Mutating a minibinder against a DinB family protein

The target was a DinB family protein from an Ignavibacteria bacterium.

Target sequence: MQTTTFFRDSLFASLDGLSKEISAFSAEEDLWTTQGQVSNSAGTLALHLIGNMNHFIGSVLGDTGFVRDRAAEFSQRDIPRDVLLFDISETREQVRNTFEQLTNERLDDRYPLSTFGEERTVMNVLLILCTHAAYHLGQVNYLRRTLDRVNNG

Starting binder sequence: MAKSELEEIREDFEEMREDFENYFEEMKSEYEQQYEAYEAGGKEDEEPKKQYERLMELFEELYEEKKELMEAWMEAQLKKNEKKKDKN

Modelled complex:
């Protein structure tokens, strides 16, 4: 049994869901609009998930050489939809590549960074990353549904 | 347009919360099913079993933390909108 495959497939589901939501926005400019209770736009949330996964999975676990600029994730605006979708697909490939080399035994190792707290395992951090992605995907879905309602009203 | 803005906000939050909780339960259930299939195949090695048990503990801890966080966030947002409505 490969518990790593469970984490990989969960992350794939979130990335595929993000691509679907980004593609489904009726107006491309709405990707950079905030609405109601969600303080970040869908575009910002996509950049954040891209940076998050490429950093904590790609760079840290897969040695991809990715250098995260977290501040840019929240300050960049008006990135074209096609660019976001391409970056999501590239993130998916880096996740796949990392998991091709990640063994079940490594899941019990200490995660090298203390970002999520001291003495967390790789398995613990991967679960946190899966739920983090699902949470932000829910926010993207909320933004799409509410902005579509405004546009179609 | 018959619903109040505050009522629509509550409904949207309830739907977001329900979708997240369903996603979390489906994720946990999928892993449980994978382990049950592994065990039914007659493979009862100790390391996969211990790893399964550790992950199930993490699921429970993380679920409760995220549920509480979402509920607190939703309550804070509703209070902000109630104060905004009262001032207008």
């Amino acid at each position: 049994m490969q518990t790593t495959t469970f984490f990989r497939d969960s992350l794939f589901a979130s990335l595929d869901g993000l691509s679907k939501e980004i593609s489904a926005f009726s107006a491309e400019e709405d990707l950079w609009t905030t609405q109601g209770q969600v303080s970040n736009s869908a575009g910002t949330l996509a950049l954040h998930l891209i940076g998050n996964m490429n950093h904590f999975i790609g760079s840290v676990l897969g040695d991809t050489g990715f250098v995260r600029d977290r501040a840019a994730e929240f300050s960049q605006r008006d990135i074209p939809r096609d660019v976001l979708l391409f970056d999501i697909s590239e993130t998916r490939e880096q996740v796949r590549n990392t998991f091709e080399q990640l063994t079940n035994e490594r899941l019990d190792d200490r995660y090298p960074l203390s970002t999520f707290g001291e003495e967390r395992t790789v398995m613990n951090v991967l679960l946190i990353l899966c739920t983090h992605a699902a949470y932000h995907l829910g926010q993207v879905n909320y933004l799409r549904r509410t902005l579509d309602r405004v546009n179609n009203g | 347009m018959a619903k109040s803005e505050l009522e629509e906000i509550r409904e949207d939050f309830e739907e977001m919360r329900e979708d997240f909780e369903n996603y979390f339960e489906e994720m946990k259930s999928e892993y449980e099913q994978q382990y049950e299939a592994y065990e039914a195949g007659g493979k009862e090695d100790e390391e996969p079993k211990k790893q399964y048990e550790r992950l199930m503990e993490l699921f429970e801890e993380l679920y409760e933390e995220k549920k509480e966080l979402m509920e607190a966030w939703m309550e804070a947002q509703l209070k902000k909108n109630e104060k905004k409505k009262d001032k207008n």

Every structure and outcome here was predicted computationally, and none was verified by measurement.

Trial 1. We begin with Arg54Phe and Lys66Glu, in the binder's second helix. Arg54 had formed a salt bridge with target Asp108, while Lys66 grazed target Thr131. Bearing these substitutions, the binder was predicted to bind far less strongly. It could not be placed reliably on the target, leaving no new contacts to examine.

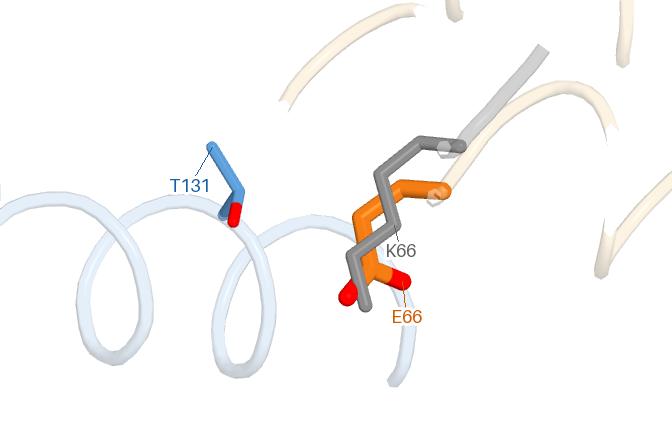
Lys66Glu near target Thr131, overlaid on the parent's pose, with the old side chain gray, the new one orange and the target blue. Throughout, dashed lines are the polar contacts of just the one model drawn; the description keeps to bonds found in a majority of the models.

Trial 2. Next came Glu15Lys and Met27Glu in the first helix, and Leu58Ile in the second. On the target, Glu15 had paired with Arg145, Met27 had touched Phe6, and Leu58 had met Met123 and Asn124. The binder bearing all three was expected to stick far worse than the parent. No dependable pose emerged. A charge beside that phenylalanine may have been costly, but no mutation was isolated.

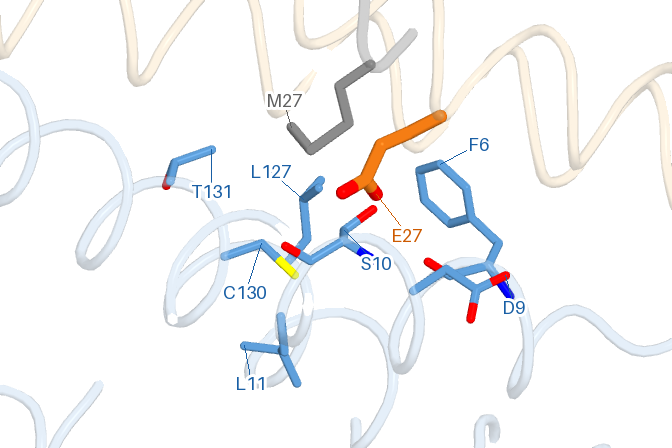
Met27Glu overlaid on the parent's pose, near target Phe6, Leu127 and Cys130.

Trial 3. Arg54Glu alone reversed the charge that had paired with target Asp108. The sequence containing it was modelled as binding much more loosely. Its placement was uncertain, but an attraction had probably become a repulsion, where binder Glu47 already put a negative charge near that aspartate.

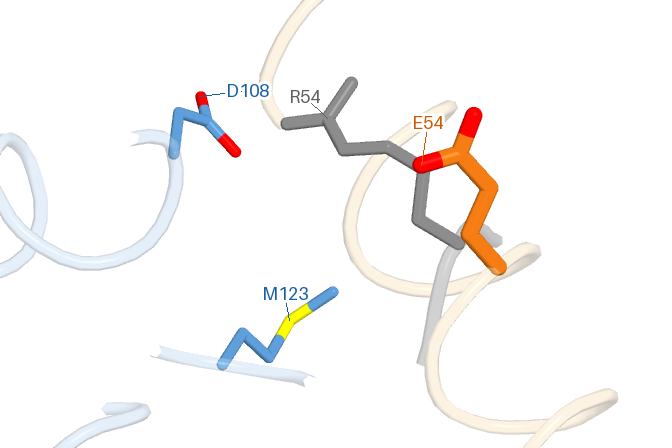
Arg54Glu with target Asp108 and Met123.

Trial 4. Met27Trp enlarged the residue against target Phe6, and Glu47Arg replaced the second-helix acid near target Asp108. This variant was predicted to engage the target more strongly than the parent did, and became the new parent. Trp27 lay against target Phe6, Phe7, Ser10, Leu127 and Cys130, hydrogen bonding to the backbone of Phe6. Arg47 touched target Asn104 and Glu105 and took over the Asp108 salt bridge from binder Arg54. Fuller coverage of a largely nonpolar patch, better charge matching, or both could explain the gain.

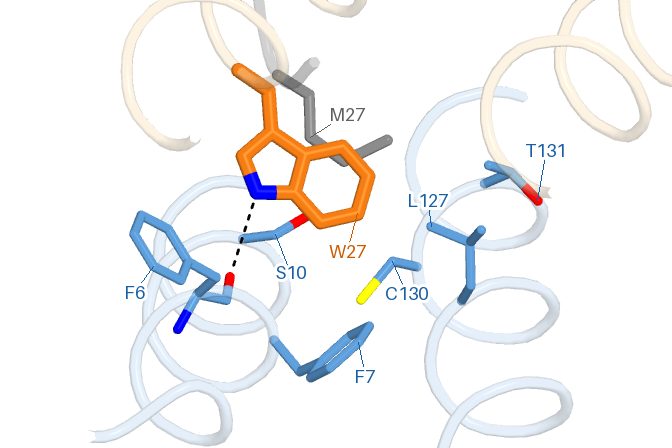
Met27Trp among target Phe6, Phe7, Ser10, Leu127 and Cys130.

Trial 5. Glu8Lys changed a first-helix salt bridge partner of target Arg149. Gln51Asp changed a second-helix residue that had hydrogen bonded to target Thr3, Asp108 and the Asn104 backbone. With both in place, computed engagement was worse than the parent's. Lys8 still touched the arginine but lost the bridge, while Asp51 lost those hydrogen bonds and sat near target Asp108. Like charges plausibly hurt at either site.

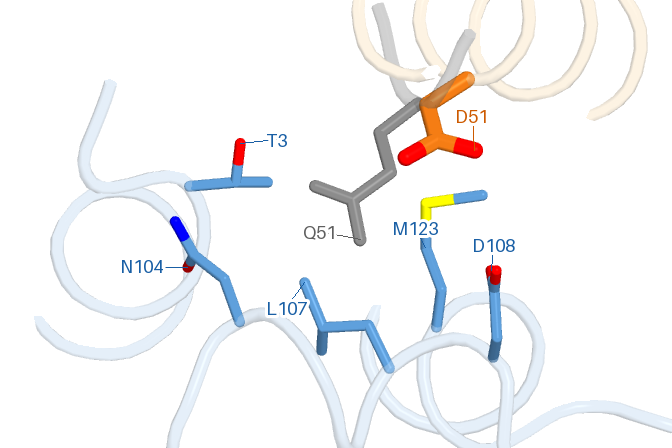
Gln51Asp with target Thr3, Asn104 and Asp108.

Trial 6. Gln77Glu altered a residue late in the second helix that had only brushed target Gln35 and Ser39. Bearing this substitution, the binder was predicted to bind less strongly. Yet Glu77 touched target Gly36 and Gln37 and hydrogen bonded to target Tyr142 and the Gln37 backbone. Other contacts came and went, and they did not clearly explain the decline.

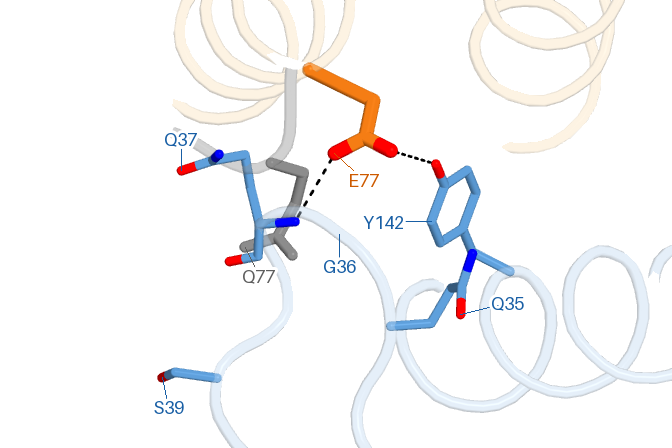
Gln77Glu with target Gly36, Gln37 and Tyr142.

Trial 7. Leu55Phe put a ring where a second-helix leucine had rested on target Phe7 and Leu127. The binder bearing it was expected to stick better than the parent, and was carried forward. Phe55 kept both contacts and added target Phe6. The larger aromatic side chain probably fitted this pair of phenylalanines more fully.

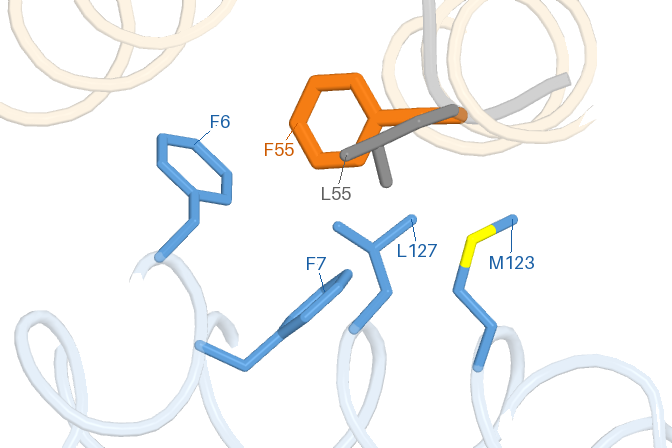
Leu55Phe with target Phe6, Phe7 and Leu127.

Trial 8. Glu15Arg, Gln51His and Arg54Glu came together. Glu15 had paired with target Arg145, Gln51 had hydrogen bonded to target Asn104 and Asp108, and Arg54 by now only leaned on target Met123. The sequence containing them was modelled as binding more tightly, and became the parent. His51 nestled against target Asn104, Leu107, Asp108 and Met123, keeping a hydrogen bond to the aspartate. That fit may have outweighed the like charges facing binder Arg15 and Glu54, though it was not tested separately. Recall that Arg54Glu alone had been very damaging. Here it was perhaps tolerated because it no longer removed a salt bridge.

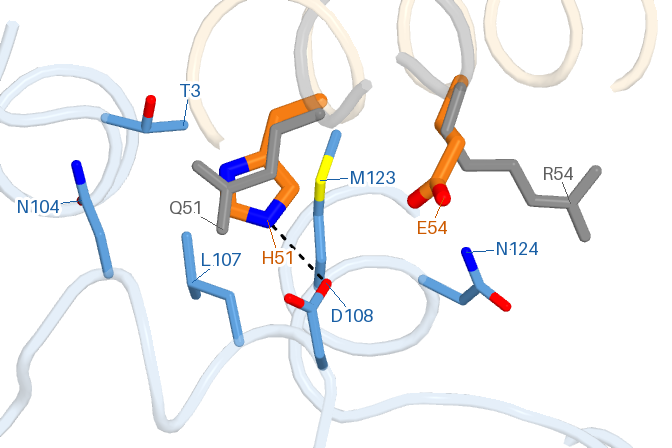
Gln51His and Arg54Glu with target Asn104, Leu107, Asp108 and Met123.

Trial 9. Glu8Gln, Met16Phe and Tyr31Phe all lay in the first helix. On the target, Glu8 had paired with Arg149, Met16 had touched Gln139 and Tyr142, and Tyr31 had covered Met1, Thr3 and Phe6. This variant was predicted to engage about as strongly as the parent, which was retained. Gln8 hydrogen bonded to the arginine, Phe16 traded target Tyr142 for Gly138, and Phe31 kept the same neighbours, suggesting that the tyrosine's hydroxyl was dispensable.

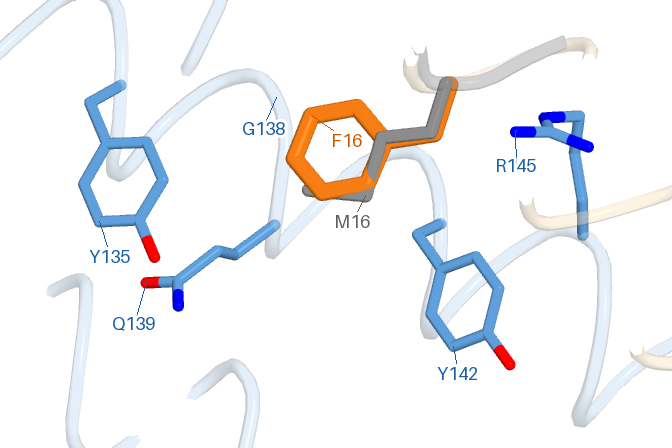
Met16Phe with target Gly138, Gln139 and Tyr142.

Trial 10. Now consider Arg15Glu, Asp19Ile and Leu69Phe. Arg15 had lain against target Arg145, Asp19 had skimmed target Asn141, and second-helix Leu69 had met target Tyr135 through packing and a backbone hydrogen bond. With these mutations in place, computed engagement was far worse than the parent's. There was no trustworthy pose to explain why. Earlier parents had carried Glu15, so suspicion fell more on the other two changes.

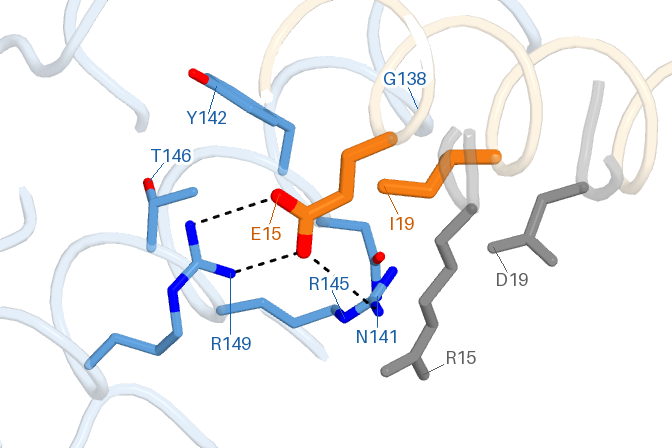
Arg15Glu and Asp19Ile with target Asn141 and Arg145.

Trial 11. Ile9Lys and Met70Ala changed one residue in each helix, which had made only glancing contact with target Tyr142 and Tyr135, respectively. Bearing these substitutions, the binder was predicted to bind far less strongly. Lys9 reached target Thr146 and Ala70 touched target Tyr135. The harm may have been indirect, since binder Asp12 lost its salt bridge to target Arg145, and binder Phe13 left target Tyr142.

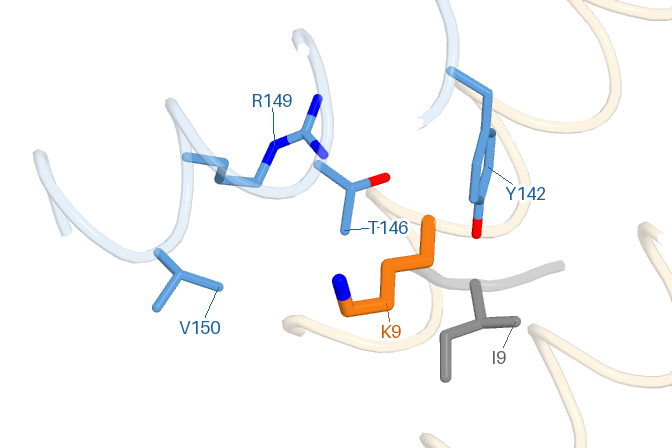
Ile9Lys with target Tyr142, Thr146 and Arg149.

Trial 12. Glu8Gln, on its own, neutralized the partner of target Arg149. The binder bearing it was expected to stick about as well as the parent, which stayed. Gln8 still touched the arginine, so the missing salt bridge apparently mattered little.

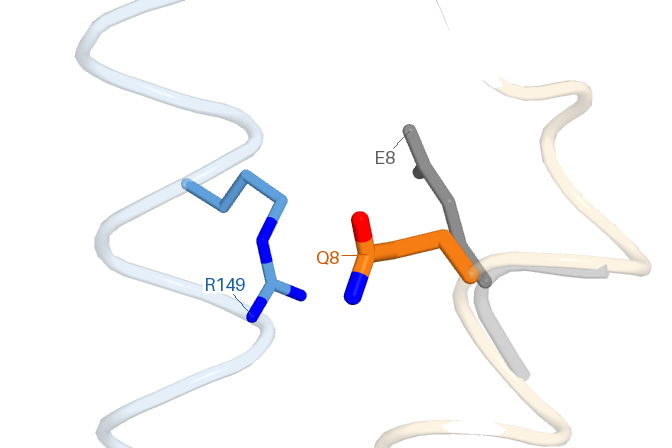
Glu8Gln beside target Arg149.

Trial 13. Asp12His replaced a first-helix acid that had bridged target Arg145 and Arg149 and touched target Tyr142 and Thr146. The sequence containing it was modelled as binding much more loosely. His12 kept the packing and hydrogen bonded to target Arg145, but both salt bridges vanished. A mostly neutral ring was probably a poor substitute for a negative charge between two arginines.

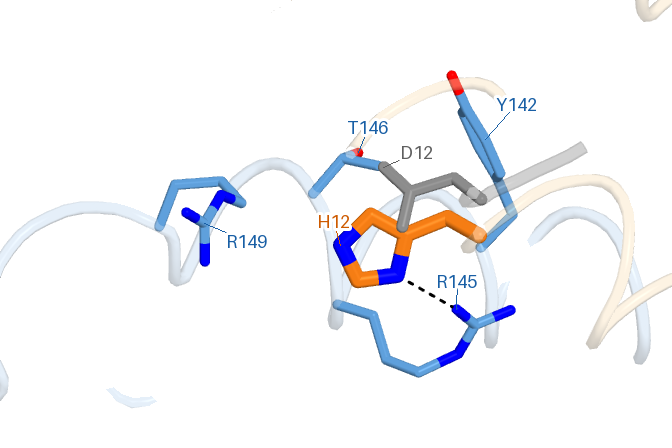
Asp12His with target Tyr142, Arg145, Thr146 and Arg149.

Trial 14. Met16Phe alone changed the residue lying on target Gln139 and Tyr142. This variant was predicted to engage about as strongly as the parent did, and was not kept. Phe16 touched target Gly138 and Gln139, seemingly an even exchange.

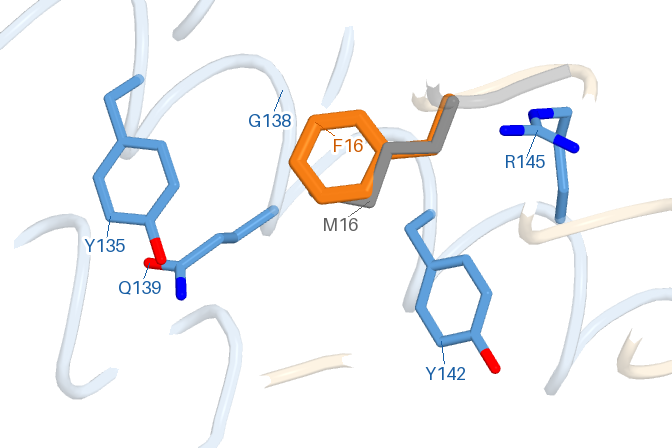
Met16Phe near target Gly138, Gln139 and Tyr142.

Trial 15. Tyr31Trp, Tyr38His and Phe55Ile altered three aromatic residues. On the target, Tyr31 had covered Met1, Thr3 and Phe6, Tyr38 had touched Met1, and Phe55 had met Phe6, Phe7 and Leu127. With these mutations in place, computed engagement was far worse than the parent's. Trp31 exchanged target Met1 for Phe7, His38 made no lasting contact, and Ile55 touched only target Met123 and Leu127. Disrupted packing around the start of the target chain was a likely cause, though no single mutation could be blamed.

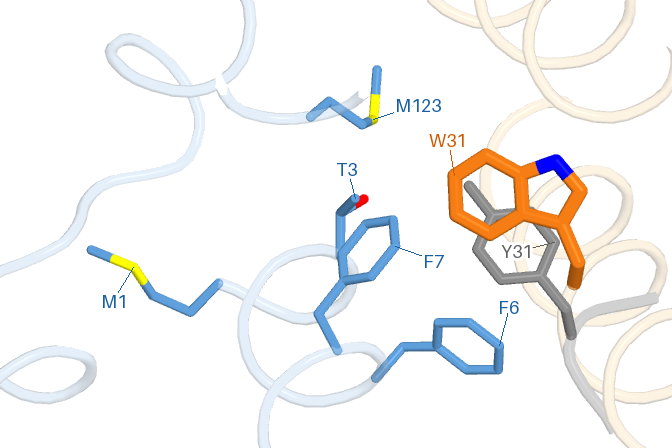
Tyr31Trp with target Met1, Thr3, Phe6 and Phe7.

The best design came from trial 8 and was predicted to bind far better than the start. It carried Glu15Arg, Met27Trp, Glu47Arg, Gln51His, Arg54Glu and Leu55Phe.

Final binder sequence: MAKSELEEIREDFERMREDFENYFEEWKSEYEQQYEAYEAGGKEDERPKKHYEEFMELFEELYEEKKELMEAWMEAQLKKNEKKKDKN

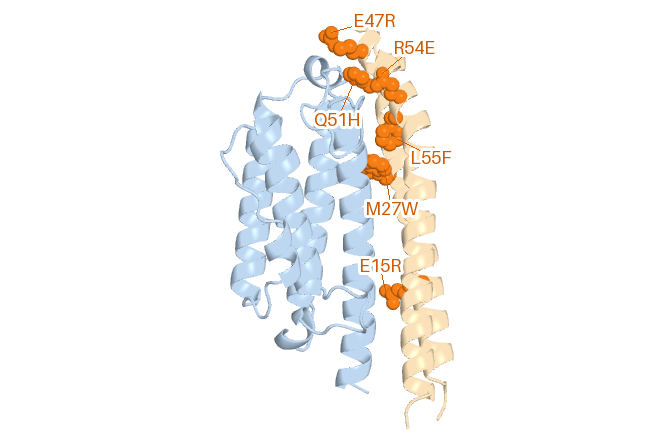
The final complex, with the target pale blue, the binder pale orange and the side chains that differ from the start as orange spheres.

So what did this target want? The predictions favored large aromatic side chains, binder Trp27 and Phe55, on the target patch around Phe6, Phe7 and Leu127, with binder Tyr31 and Tyr38 covering target Met1. Of these, only Phe55 was shown to help on its own. Near target Asp108, they favored positive or hydrogen bonding partners, finally binder Lys50 and His51, with Arg47 nearby. They also strongly favored keeping the acid at binder position 12, between target Arg145 and Arg149.

The binder tolerated glutamine at position 8 and phenylalanine at 16. The predictions argued against glutamate at 77, and at 54 while that position supplied the salt bridge to target Asp108. Less certainly, because the mutations came in groups, they discouraged acids at binder positions 27 and 51, and replacing the lightly contacting Ile9 and Met70.